User: How does this minibinder sit on its target, an SprT domain-containing protein from Bacteroidales?

Target: MIATIPYIENKFQEYNELIFDGKLPELPIKLSKAKTSLGQLAFKRRRTWYGRTVYSDFRLRVSTHFDLPENELEDIIIHEMIHYYIFVNRLKDKSAHGPLFRQMMKDTNIRYGRNISISRKQKELTTATQ

Starting design: EEEVIAGPPHVYNERMRRLVRRVARGEEPSDDDDDDEDFEALRLLKKSGDRAEFDEIVAEVEKE

Modelled complex:
Amino acid sequence: MIATIPYIENKFQEYNELIFDGKLPELPIKLSKAKTSLGQLAFKRRRTWYGRTVYSDFRLRVSTHFDLPENELEDIIIHEMIHYYIFVNRLKDKSAHGPLFRQMMKDTNIRYGRNISISRKQKELTTATQ
Amino acid sequence: EEEVIAGPPHVYNERMRRLVRRVARGEEPSDDDDDDEDFEALRLLKKSGDRAEFDEIVAEVEKE
């Protein structure tokens, strides 16, 4: 399966309701041709003069370079939604894939029968040619 | 104001290893005519993103 914007928009809405209580704001969906990442959450960060960090301009990107099983594409979308949840709620973590992200990933995998991961080996992937 | 990329599910392959090493060395993207998107993402992780995550990626690439 190769991702399309309508598909991702629909899955975002589904998982927002199921996993995140409908609390994630809608955001632009972009497709990419990335060959080293399956999805990305991109945004802007600004530090105010009084030390507060402000996040804005969130965009969810999904690569179309690989032809993926639908369940793996769904897991990529949820992966990026976990990032979105952490940043939009200004939760603290040591890194993008720090202890908080990893805890949420593991909890989501257990509760919803998912297989969300931080990395893939290319031998497990098929390049899209169409 | 700065552009940030939250860490994606990474695909570890020879292309990824090559790009990571080039970014770690501070190289420019001039030799990579179809890698601009991937190179820029890694550069943003190193520069303004999650430096700890960039360091983990470097460590994974060097395991080989």
């Amino acid at each position: 399966m190769i991702a399309t914007i309508p598909y991702i928009e629909n899955k975002f809405q589904e998982y927002n309701e199921l996993i995140f209580d409908g609390k994630l704001p809608e955001l632009p969906i972009k497709l990419s041709k990335a060959k080293t990442s399956l999805g990305q959450l991109a945004f802007k960060r600004r530090r105010t003069w009084y030390g507060r960090t402000v996040y804005s301009d969130f965009r969810l990107r999904v690569s179309t370079h690989f032809d993926l099983p639908e369940n793996e594409l769904e897991d990529i979308i949820i992966h990026e939604m976990i990032h979105y949840y952490i940043f939009v709620n200004r939760l603290k973590d040591k890194s993008a894939h720090g202890p908080l992200f990893r805890q949420m990933m593991k909890d989501t995998n257990i509760r919803y029968g998912r297989n969300i991961s931080i990395s893939r080996k290319q031998k497990e992937l098929t390049t899209a040619t169409q | 104001e700065e552009e940030v990329i939250a860490g994606p599910p990474h695909v570890y392959n020879e292309r990824m290893r090559r790009l990571v090493r080039r970014v770690a060395r501070g190289e420019e993207p001039s030799d990579d005519d179809d890698d601009d998107e991937d190179f820029e993402a890694l550069r943003l992780l190193k520069k303004s993103g999650d430096r700890a995550e960039f360091d983990e990626i470097v460590a994974e690439v060097e395991k080989e």

Model: Binder E2 and V4 pair backbones with target R45 and F43. A second strand, P9 to Y12, runs between target T36 and L38 on one side and I118 and R120 on the other. Helical binder residues E37 and D38 hold target S32 to T36. All structures and binding outcomes here are predictions, with no measurements behind them.

User: Binder E1 rests against target K44, and binder E53 hydrogen-bonds to target H97. Assess whether E1K with E53K damages binding.

Model: It does; predicted binding suffers. No reliable pose emerges. Positive charge may be unwelcome near target K44, but neither mutation can be blamed alone. The start remains the working design.

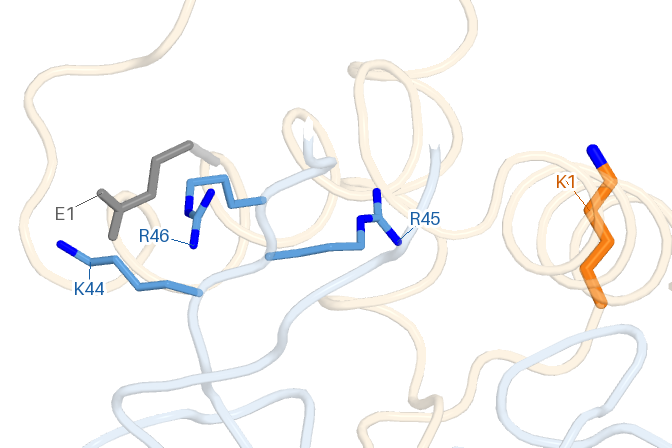
E1K overlaid on the earlier pose, with the old side chain gray, the new one orange and target K44, R45 and R46 blue. Here and below, any dashes link polar atoms that lie close in one sampled model; the text goes by what most predictions agree on, which may be fewer bonds.

User: Binder V4 lies against target F43 and R45. Would V4F make binding worse or better?

Model: Neither, as modelled. Phenylalanine keeps the same partners and backbone bond, so its bulk seems to add nothing. V4 stays.

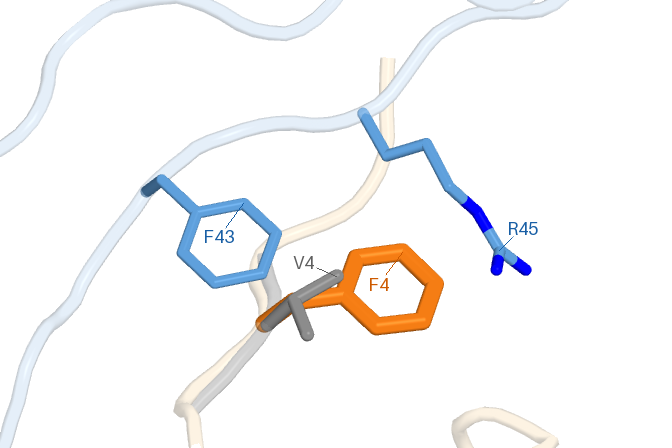
V4F beside target F43 and R45.

User: Binder I5 touches target Q40. Does the I5Y variant retain less affinity than the working design?

Model: Yes, it is predicted to retain less. Its placement is uncertain, so crowding by the ring is only a guess. I5 stays.

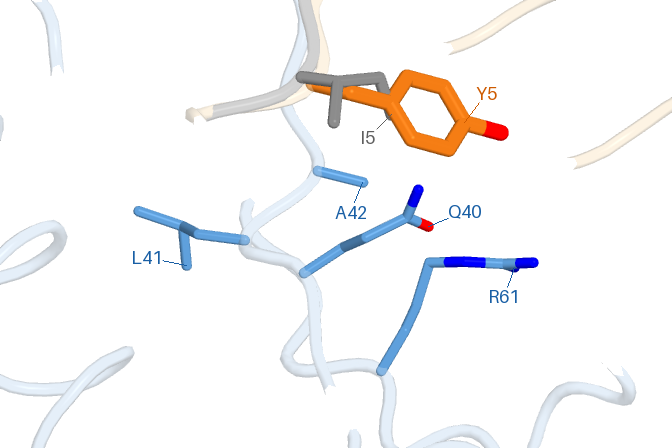
I5Y with target Q40, L41, A42 and R61.

User: Binder Y12 contacts target S119 and pairs backbones with R120, while binder A52 grazes target S95. Assess whether Y12P with A52E damages binding.

Model: It doesn't; predicted binding is stable. Proline, lacking an amide hydrogen, loses the backbone bond, and E52 only brushes target K94 and S95. A new bond from binder N13 to target K35 may compensate. Neither mutation is kept.

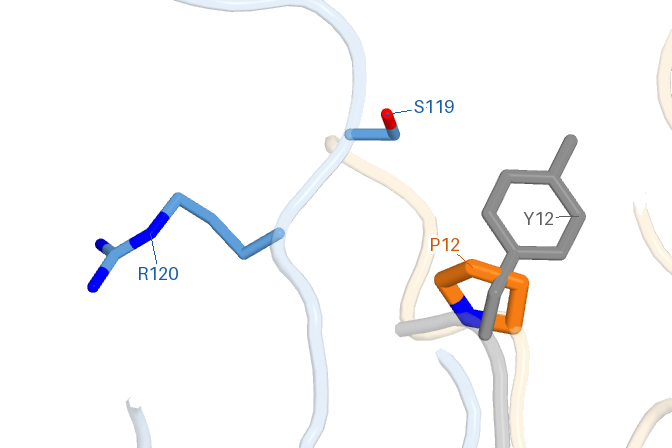
Y12P beside target S119 and R120.

User: Would Y12W, at that same contact with target S119 and R120, be worse or better?

Model: Neither, by prediction. Tryptophan gives up packing on target S119 but pairs backbones with both R120 and Q122, perhaps an even trade. Y12 stays.

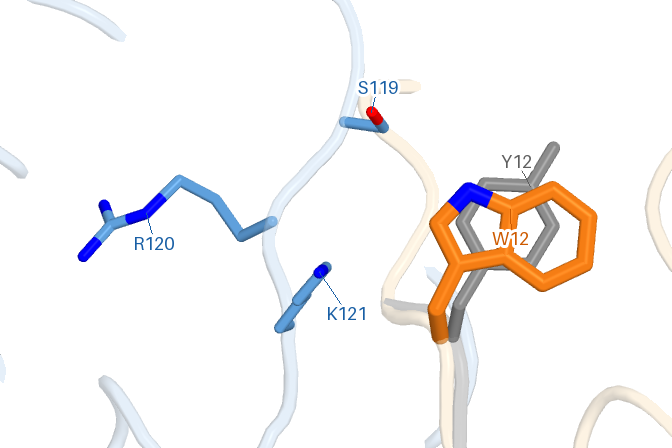
Y12W with target S119, R120 and K121.

User: Binder P9 sits against target L38, G39 and H79. Does the P9Y variant retain less affinity?

Model: No, it is predicted to hold far more. Tyrosine keeps target L38 and H79, reaches I76 and S117 through R120, hydrogen-bonds to S117 and adds a backbone bond with G39. The ring probably fills a pocket that proline leaves empty, with its hydroxyl as a polar anchor. P9Y joins the working design.

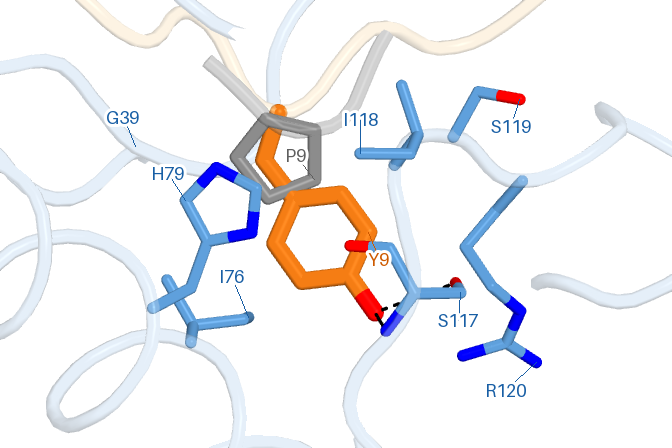
P9Y among target G39, I76, H79 and S117 to R120.

User: Binder Y12 now pairs with target R120 and Q122 and still touches S119. Assess whether Y12E damages binding.

Model: It does; computed binding suffers. Glutamate keeps the pairing, hydrogen-bonds to target S119 and lies against K121, but binder E60 loses its salt bridge to that lysine. The two acids may compete. Y12 stays.

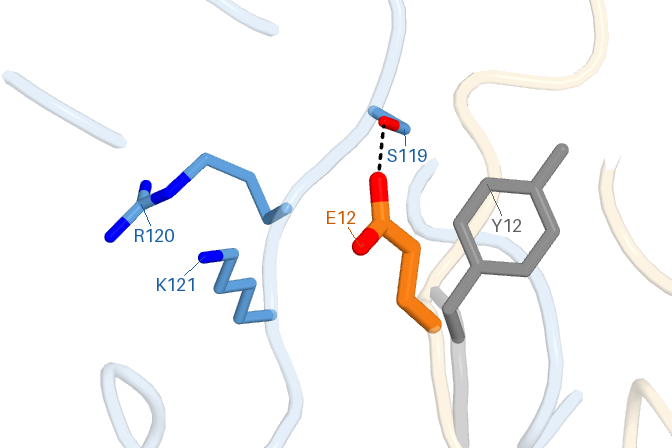
Y12E with target S119, R120 and K121.

User: Binder A41 hardly reaches target Q40. Would A41K make binding worse or better?

Model: Neither, in the prediction. Lysine hydrogen-bonds to target T36 and S37, but binder D34 lets go of target K35, possibly cancelling the gain. It is not kept.

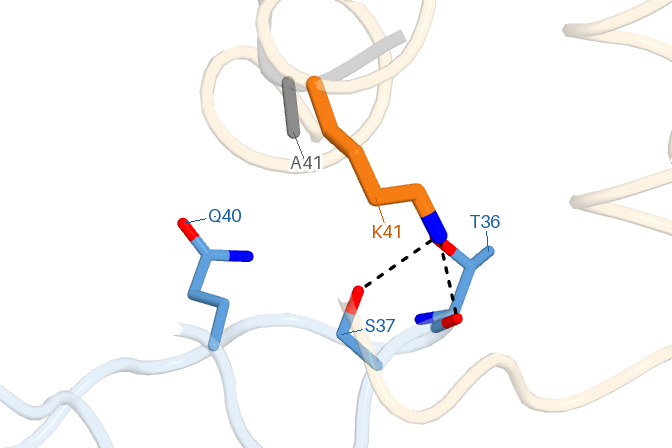
A41K near target T36, S37 and Q40.

User: Does I5K, replacing the isoleucine against target Q40, leave less affinity?

Model: Yes, less is expected. Lysine still touches target Q40 but sits near R61, where like charges probably repel. I5 stays.

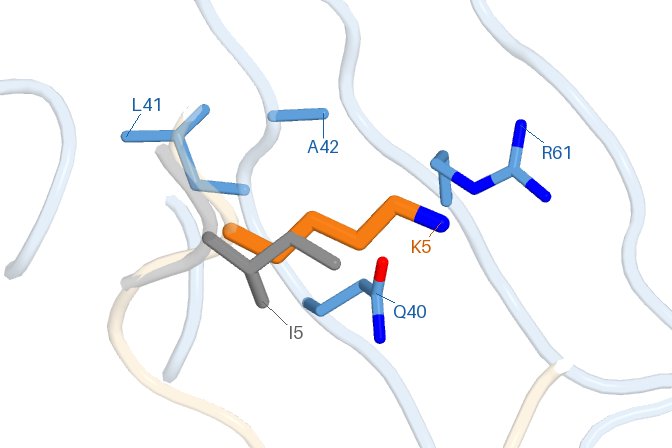
I5K with target Q40, L41, A42 and R61.

User: Assess whether A41I, at the alanine grazing target Q40, damages binding.

Model: It doesn't; predicted binding improves. Isoleucine settles against target Q40, and binder I5 gains contact with target A42. The branched nonpolar side chain likely closes a gap. A41I is carried forward.

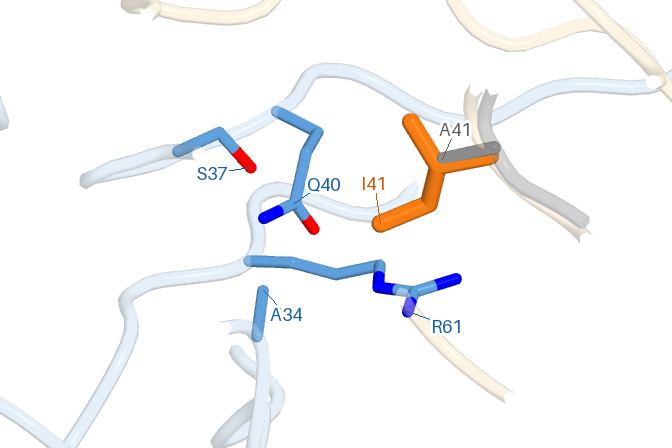
A41I among target A34, S37, Q40 and R61.

User: Binder D38 touches target A34 and hydrogen-bonds to K35 and T36. Would D38S be worse or better?

Model: Neither, as computed. Serine packs less but keeps those hydrogen bonds, suggesting they matter more than the charge. D38 stays.

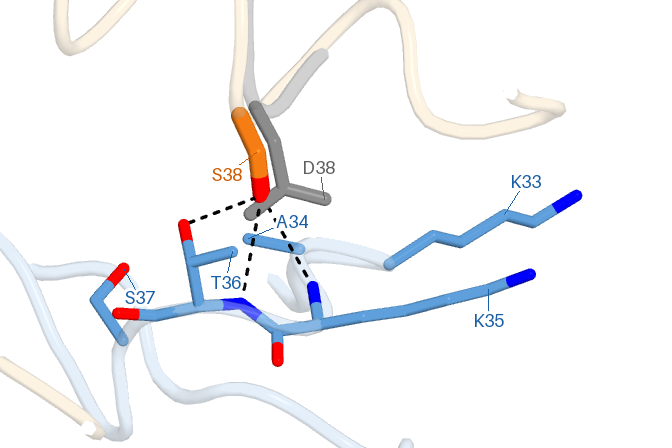
D38S beside target K33 to S37.

User: Binder A6 pairs backbones with target L41 and touches F43 and F87; binder H10 pairs with target R120. Does A6P with H10M retain less affinity?

Model: No, it is modelled to hold more. Proline loses the backbone bond but stays against both rings, while methionine keeps its pairing and adds contact with target T36. A stiffer loop or the added packing could explain it; this trial cannot separate them. Both are kept.

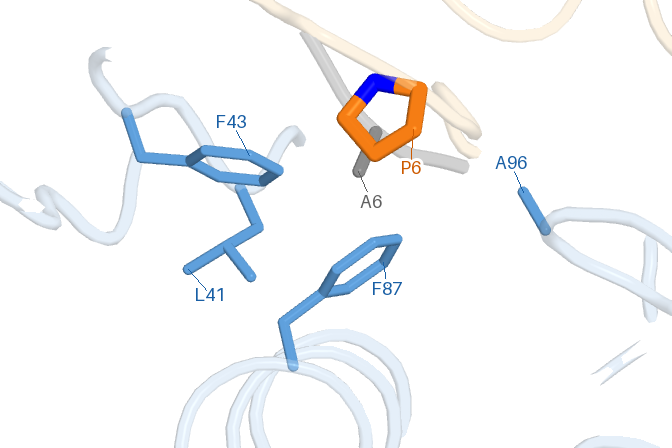
A6P with target L41, F43, F87 and A96.

User: Binder N13 hydrogen-bonds to target Q122 and the K35 backbone. Assess whether N13S damages binding.

Model: It does; predicted binding suffers badly. Serine scarcely reaches target Q122, and the pose shifts, with binder E1 replacing E2 opposite target R45. Asparagine's bridge may steady this design. The mutation is dropped.

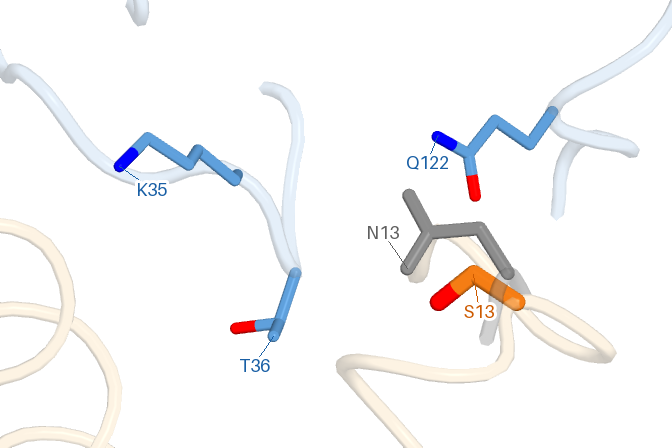
N13S with target K35, T36 and Q122.

User: Binder Y9 spans target I76, H79 and S117 to R120. Would Y9P be worse or better?

Model: Far worse, by prediction. Proline keeps only target L38 and H79, supporting the idea that tyrosine anchors the strand. Y9 stays.

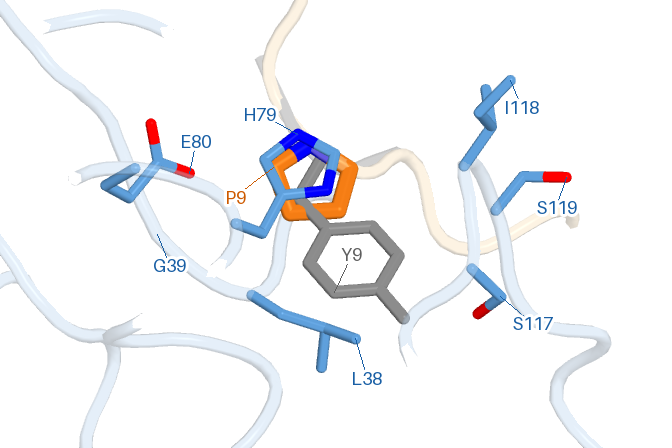
Y9P among target L38, G39, H79, E80 and S117 to S119.

User: Binder V11 nestles among target T36 to L38, F66, Q122 and L125; binder E37 bonds to target S32, K33 and R61. Does V11F with E37D retain less affinity?

Model: Yes, far less is predicted. The pose shifts, leaving phenylalanine with only target T36 and aspartate with only target K33. The ring may be too large or the acid too short, but neither is tested alone. Both are dropped.

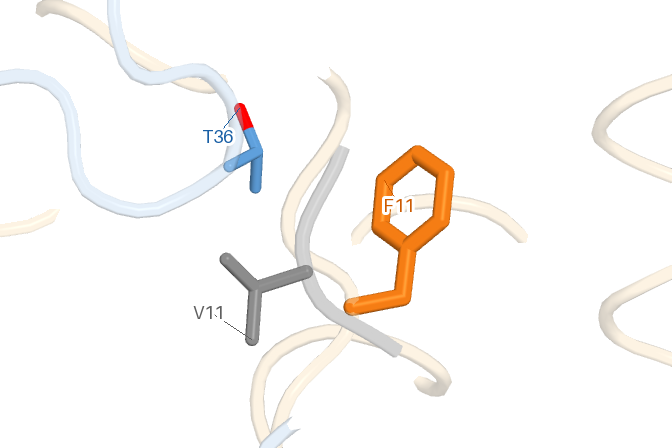
V11F beside target T36, with the old binder overlaid on the new pose.

User: Binder N13 bridges target K35 and Q122, and binder E53 hydrogen-bonds to target H97. Assess whether N13S with E53Y damages binding.

Model: It doesn't; predicted binding improves. Serine rests against target Q122 and tyrosine against target H97, without the old hydrogen bonds. Since N13S alone fares far worse, E53Y makes the difference in this pairing. Ring packing on histidine may help, though the contacts don't explain so large a reversal. Both are kept.

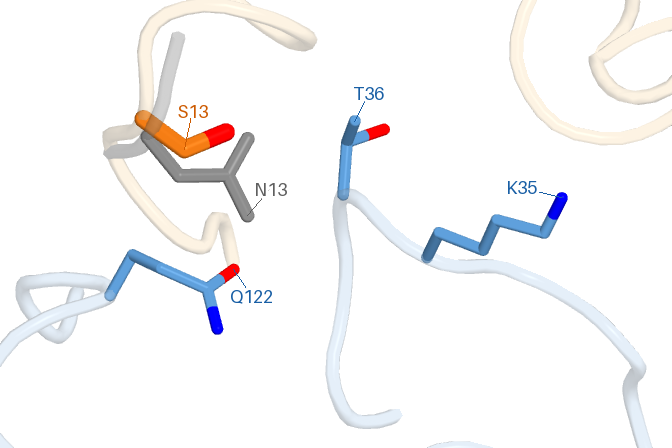
N13S, made alongside E53Y, with target K35, T36 and Q122.

User: Which design is best overall?

Model: The one carrying A6P, P9Y, H10M, N13S, A41I and E53Y, which has a confidently modelled interface and is predicted to bind far better than the start.

Final design: EEEVIPGPYMVYSERMRRLVRRVARGEEPSDDDDDDEDFEILRLLKKSGDRAYFDEIVAEVEKE

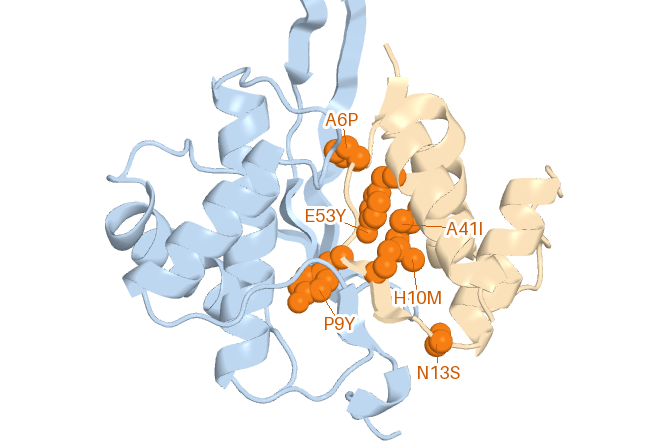
The final complex, with the target pale blue, the binder pale orange and the changed side chains as orange spheres.

User: What does this target want from a binder?

Model: The predictions favor two strands paired with the target's backbone, anchored above all by tyrosine at binder position 9, between target I76, H79 and S117. They also favor isoleucine at 41 against target Q40, proline at 6 together with methionine at 10, and tyrosine at 53 against target H97, at least alongside binder S13. The best design keeps compact nonpolar side chains at 5 and 11, glutamate at 37 and a hydrogen-bonding group at 38.

They disfavor proline at binder position 9, tyrosine or lysine at 5, glutamate at 12, and serine at 13 without E53Y, as well as the pairs E1K with E53K and V11F with E37D.